User: What surface does the binder cover? The target is ribosomal protein bL9 from Pseudomonadota: MDIILLERINRLGQIGDIVSVKDGYARNFLLPKGKALRANEANKKFFETQRIKLEARNLECKNEAQKIAERLNGKSFIVVRSAGETGQLYGSVSTRDITDIITMDGFSIERNQIELNHPIKTIGLHPVTLNLHPEVQISVTIHVARSANEAQLQEEAKILTSVEATEIVQEQPLEENIG
The starting minibinder is: SSAAELKREVMDRLIEEAFDMDDDERRSFAAEVMIQSLNRLPEDTDVTDFLDDLAEEFERRYRERRRQ

Predicted structure:
Amino acid sequence: MDIILLERINRLGQIGDIVSVKDGYARNFLLPKGKALRANEANKKFFETQRIKLEARNLECKNEAQKIAERLNGKSFIVVRSAGETGQLYGSVSTRDITDIITMDGFSIERNQIELNHPIKTIGLHPVTLNLHPEVQISVTIHVARSANEAQLQEEAKILTSVEATEIVQEQPLEENIG
Amino acid sequence: SSAAELKREVMDRLIEEAFDMDDDERRSFAAEVMIQSLNRLPEDTDVTDFLDDLAEEFERRYRERRRQ
């Protein structure tokens, strides 16, 4: 069916674009949620009366997302979990856990904004992408450690975890505390 | 393939996170996750076929879960 987009959808189109999609997807996931209209003449005229309002709302949402992005991008969040000797977690770190931690730090995000298709199941530093808006994507680090003391010791040794993956830095153990 | 692996990953997430939601919340959450996945979709994959396959499989899996 042909639809008019009411919001930008990456790889599909911009606000106001008329695109062809399969009926099942449109009827279940786009039309009921107000993400699109059926592309008939009445709806085309209706969209044109709303275009400026919809575009202004999108810009406002983008600007709000950018403000969050400026404060949140590149931050690390410590998560304490029990793990076995190999670093395998007995449980996992889910998108709900990540949402809770980030929300506790004062950032309003939703679970669907977290790009994590598999729960985190190991100790370590896990880069996670947040999709705050179709045009605003950022990265945060989820630092999973056995204890707050272990996480703090790893932070004090963070000269080993810097920019590029130069393994030379990790040969300078920080030193005695990392073991 | 890369697109097939992405479909599997997205479906596993939707089953894990959305199946306990009510119908309205479940479909809203699924719509956002499916759209988000397009950021990782290979450029040579038809977007509309990918979304339709996800949507069809998601509804099918949900109906099967409810029979149990």
């Amino acid at each position: 069916m042909d639809i008019i987009l009411l919001e930008r959808i990456n790889r599909l189109g911009q606000i106001g674009d008329i695109v062809s999609v399969k009926d099942g997807y449109a009827r279940n996931f786009l039309l009921p949620k107000g993400k699109a209209l059926r592309a008939n003449e009445a709806n085309k005229k209706f969209f044109e009366t709303q275009r400026i309002k919809l575009e202004a709302r999108n810009l406002e949402c983008k600007n709000e997302a950018q403000k969050i992005a400026e404060r949140l991008n590149g931050k690390s969040f410590i998560v304490v979990r029990s793990a076995g000797e190999t670093g395998q977690l007995y449980g996992s770190v889910s998108t709900r856990d990540i949402t809770d931690i980030i929300t506790m730090d004062g950032f309003s995000i939703e679970r669907n904004q977290i790009e994590l298709n598999h729960p985190i199941k190991t100790i370590g530093l896990h880069p996670v992408t947040l999709n705050l808006h179709p045009e605003v994507q950022i990265s945060v680090t989820i630092h999973v450690a056995r204890s707050a003391n272990e996480a703090q010791l790893q932070e004090e040794a963070k000269i080993l975890t810097s920019v590029e993956a130069t393994e030379i830095v990790q040969e300078q153990p920080l030193e005695e505390n990392i073991g | 393939s890369s697109a097939a692996e992405l479909k599997r990953e997205v479906m596993d997430r939707l089953i894990e996170e959305a199946f306990d939601m009510d119908d309205d919340e479940r479909r809203s959450f699924a719509a956002e996750v499916m759209i988000q996945s397009l950021n990782r979709l290979p450029e040579d994959t038809d977007v509309t076929d990918f979304l339709d396959d996800l949507a069809e499989e998601f509804e099918r899996r949900y109906r099967e879960r409810r029979r149990q």

Reply: Its three helices cover target helices, loops and strands, from R11, Y25 and F29 across to T95 and the stretch from R111 to H118. All structures and outcomes here are computed, and no affinity is measured.

User: What do E9A, S28D and L38I do to the binder?

Reply: Predicted binding is essentially unchanged, so the starting design remains the running best. A9 loses touch with target H118, D28 adds a salt bridge to target K33, and I38 rests against target R11 as leucine does. Small gains and losses may cancel.

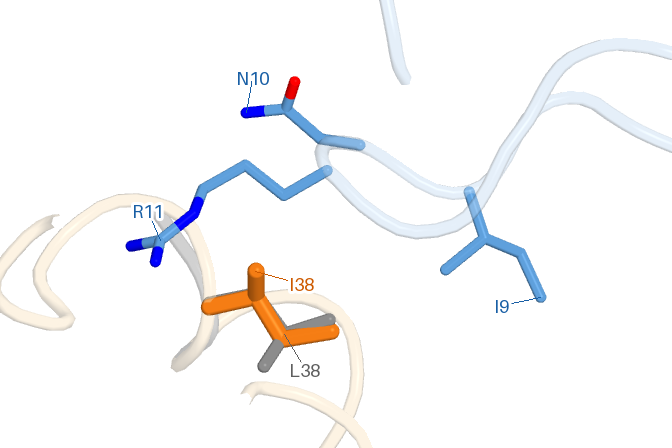
L38I beside target I9, N10 and R11, with the old side chain gray, the new one orange and target residues blue. Throughout, dashed lines are the polar contacts of just the one model drawn; the text goes by what most predictions agree on, which may be fewer bonds.

User: What about T48P?

Reply: This mutant comes out ahead in the prediction and becomes the running best. In helix 3, threonine lies against target V21, whereas proline only grazes that strand. Binder E43 gains a backbone hydrogen bond to target R11, so proline may help by stiffening the start of the helix.

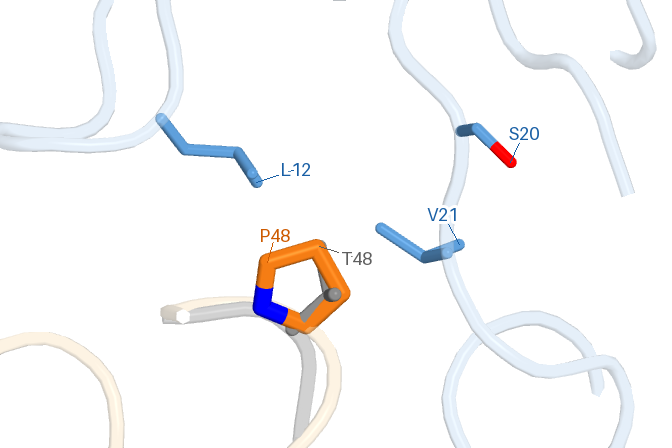
T48P with target L12, S20 and V21.

User: And I35P?

Reply: Predicted binding is far weaker, with no reliable placement of the binder. I35 nestles against target I9 and K35. Proline in the middle of helix 2 probably disrupts both that packing and the backbone hydrogen bonds.

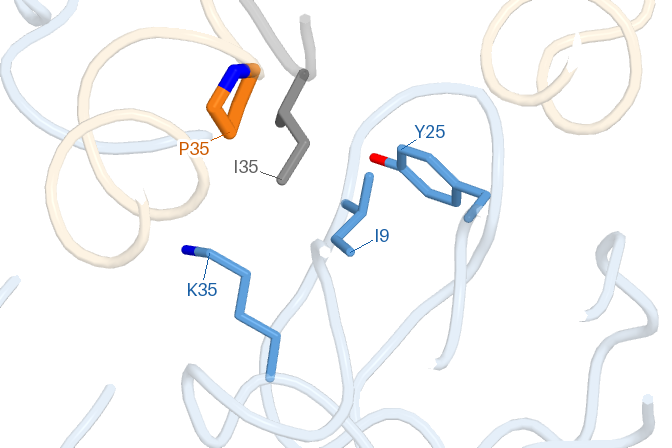
I35P laid onto the earlier pose, near target I9, Y25 and K35.

User: How do R13E, E32Q and D52E fare together?

Reply: They fall far behind in the prediction, leaving the binding mode uncertain. In the running best, R13 hydrogen-bonds to the backbone of target R111 and I114, E32 pairs with target K35, and D52 touches target K22. Glutamate cannot replace arginine as a donor, but no mutation is isolated here.

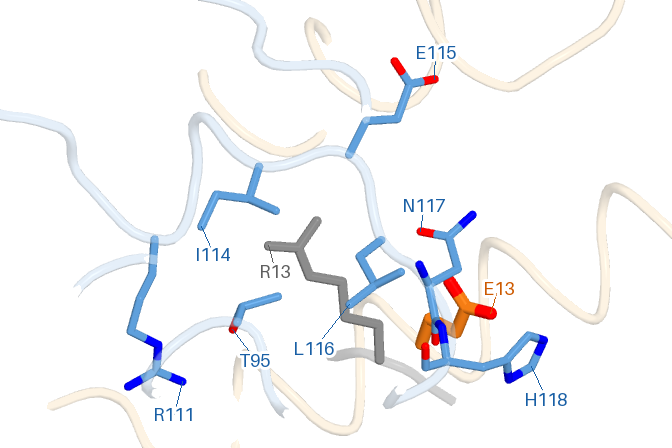
R13E laid onto the earlier pose, near target R111, I114 and N117.

User: What happens with E17R?

Reply: It is predicted to weaken binding greatly, and no dependable pose emerges. E17, in helix 1, hydrogen-bonds to target T95 and forms a salt bridge with target R111. Reversing the charge likely turns attraction into repulsion.

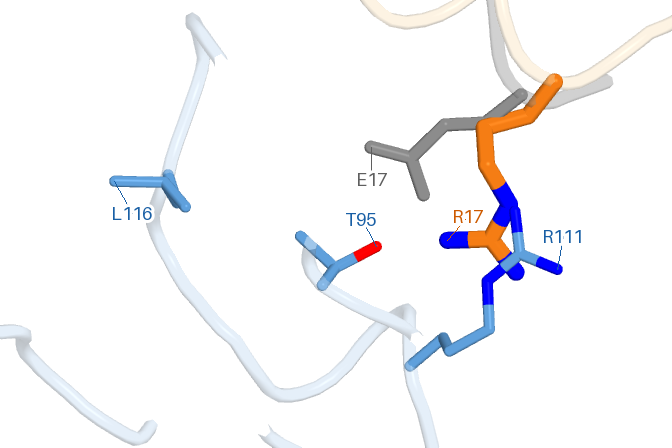
E17R laid onto the earlier pose, near target T95, R111 and L116.

User: And M11V, F29Y and Q36N?

Reply: Predicted binding is stronger, and all three carry forward. Position 11 has no lasting target contact either way. Y29 keeps phenylalanine's packing against target R111 and N112. The shorter N36 retains the hydrogen bond to target N112's backbone while shifting from target E115 to N131. Binder R40 gains a salt bridge to that E115, although E17 loses its own to target R111. The credit cannot be divided.

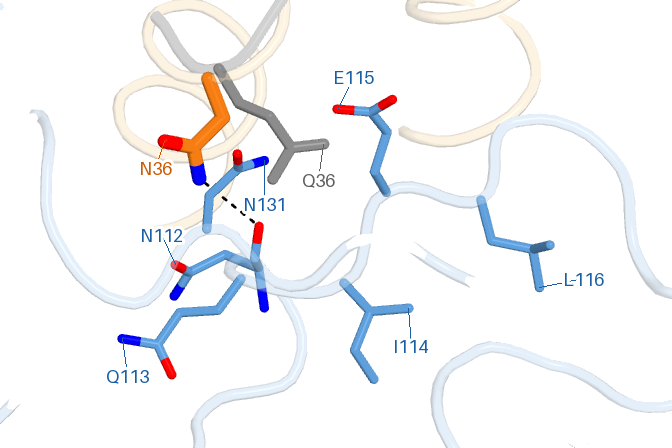
Q36N with target N112, E115 and N131.

User: What about E17F, E43K and L51M?

Reply: The mutant comes out far behind in the prediction. F17 spreads over target T95, L116 and their neighbors but cannot hydrogen-bond to T95. K43, in the loop after helix 2, forfeits a salt bridge to target R11, while M51 adds target L12 to its Y25 contact. The extra packing seemingly cannot replace the polar interactions.

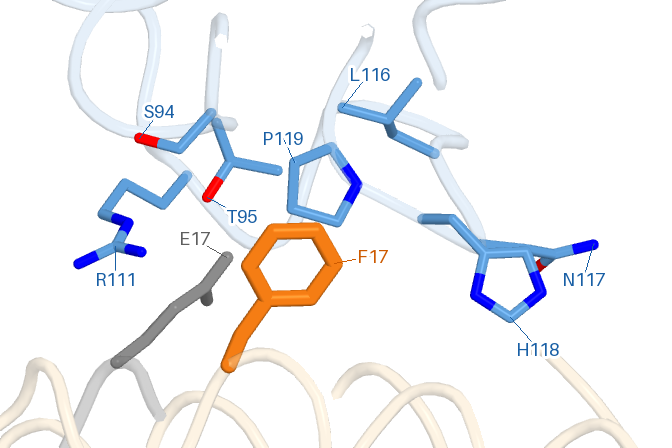
E17F with target T95, R111, L116 and P119.

User: How does L41W do?

Reply: Predicted binding is much weaker. Either loop residue hydrogen-bonds to target R11 through its backbone, so the local contacts do not explain it. Binder D24 and R40 lose polar links to target K33 and N117, suggesting that the bulky ring shifts the binder.

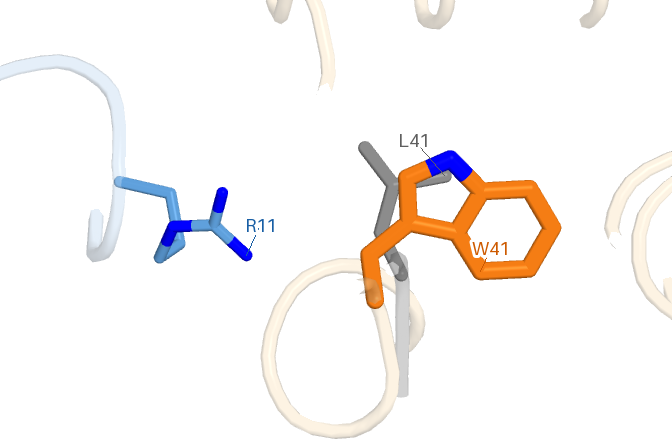
L41W beside target R11.

User: And R40M?

Reply: This is predicted to weaken binding sharply. Near the end of helix 2, arginine forms a salt bridge with target E115 and a hydrogen bond with target N117. Methionine still touches E115 but supplies neither bond, so the charged tip appears to matter.

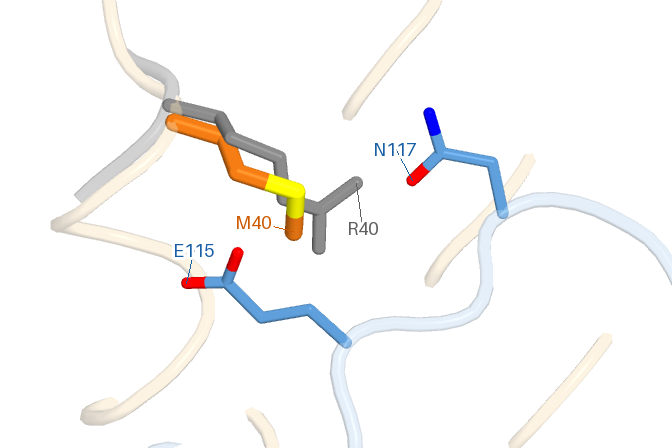
R40M with target E115 and N117.

User: What do E17A, Y29W and E43Q do?

Reply: They land far behind in the prediction, without a trustworthy pose. Alanine removes the hydrogen bond to target T95, glutamine removes the charge facing target R11, and tryptophan may crowd target R111 and N112. Any of these could contribute.

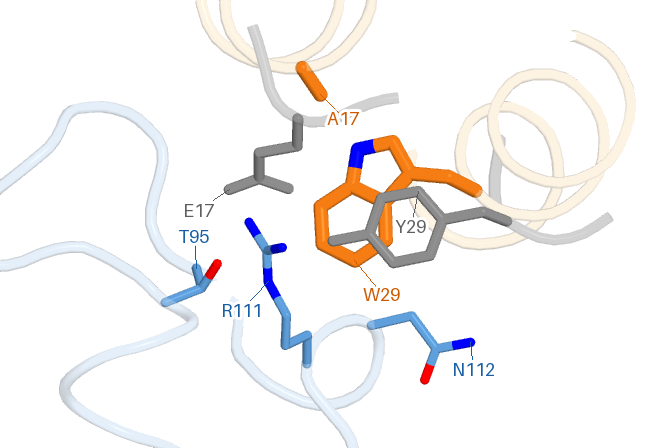
Y29W and E17A with target T95, R111 and N112.

User: What about F58M?

Reply: Predicted binding is far weaker, and the binder's placement is uncertain. Contacts offer little explanation, since F58 has no consistent target partner in the running best. Its ring, which touches target F29 in the starting design, may brace helix 3 within the binder.

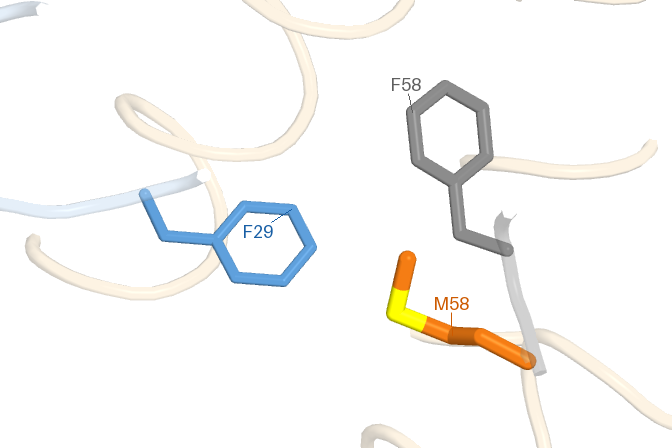
F58M near target F29.

User: And D52G?

Reply: It is predicted to strengthen binding and joins the running best. Aspartate sits against target K22, while glycine only brushes target K22 and Y25. Binder R27 gains contact with target N28, and S28 hydrogen-bonds to target K33. Removing the side chain may let the binder settle more comfortably.

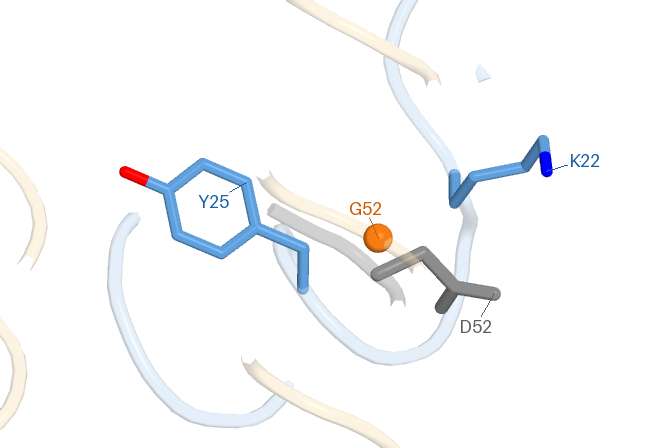
D52G with target K22 and Y25.

User: How does S28W compare?

Reply: It comes out behind in the prediction. Tryptophan still lies against target K33 but loses serine's hydrogen bond, suggesting that this spot on helix 2 prefers a small polar group.

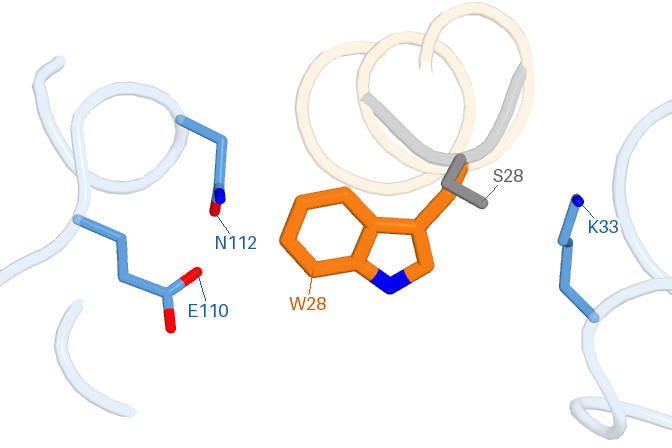
S28W with target K33, E110 and N112.

User: What about R13D, E17K and D24S?

Reply: Together they make predicted binding much weaker. D13 loses the hydrogen bonds to the backbone of target R111 and I114. K17 scarcely reaches target T95 and gives up the salt bridge to R111, present again in the running best. S24 still hydrogen-bonds to target K33 but has no charge to pair with it. Their separate costs are unknown.

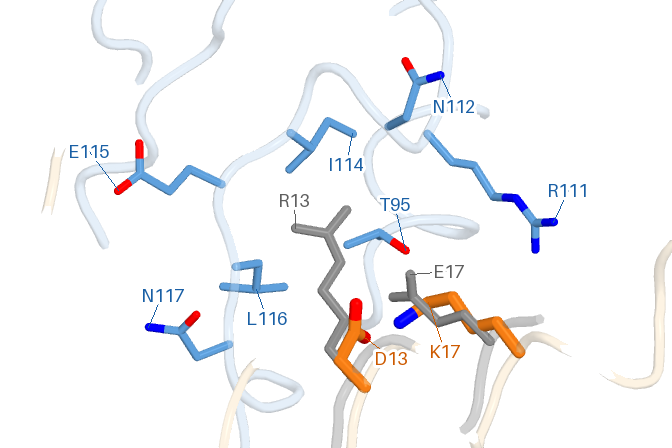
R13D and E17K with target T95, R111, I114 and N117.

User: And L38R?

Reply: Predicted binding is weaker. Leucine rests on target R11, whereas arginine reaches target I9 and hydrogen-bonds to target N10, R11 and P134. Meanwhile, binder E17 and D24 loosen their contacts with target T95 and K33. The new bonds may not repay those losses, or the cost of placing a positive charge near R11.

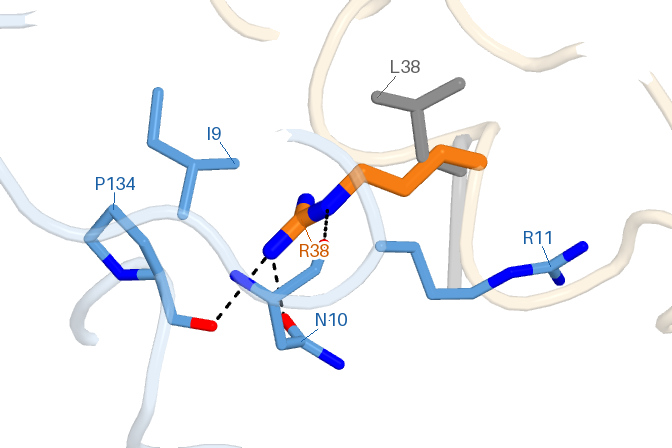
L38R with target I9, N10, R11 and P134.

User: Which design is best overall?

Reply: The one carrying M11V, F29Y, Q36N, T48P and D52G, with a confidently modelled interface and far stronger predicted binding than the start: SSAAELKREVVDRLIEEAFDMDDDERRSYAAEVMINSLNRLPEDTDVPDFLGDLAEEFERRYRERRRQ

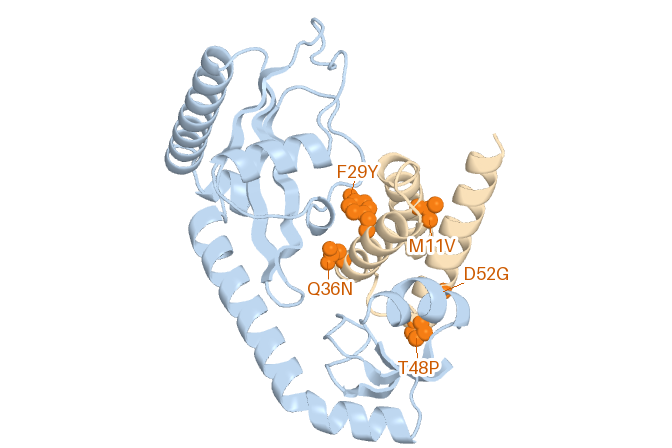
The final complex, target pale blue and binder pale orange, with side chains that differ from the start as orange spheres.

User: What does this target want from a binder?

Reply: The predictions favor complementary polar groups: glutamate at binder position 17 for target T95 and R111, and arginine at 40 for target E115 and N117. A donor at 13 for the target backbone, and acids at 24 and 43 for target K33 and R11, also look useful, though these change only in combinations.

They also favor isoleucine at binder position 35 against target I9, leucine at 38 and 41 near target R11, phenylalanine at 58 and a small polar residue at 28. On helix 3, proline at 48 and glycine at 52 are preferred despite making little contact.

They disfavor proline in the middle of helix 2, tryptophan at 28 or 41, arginine at 38, and stripping or reversing the charges that pair with the target.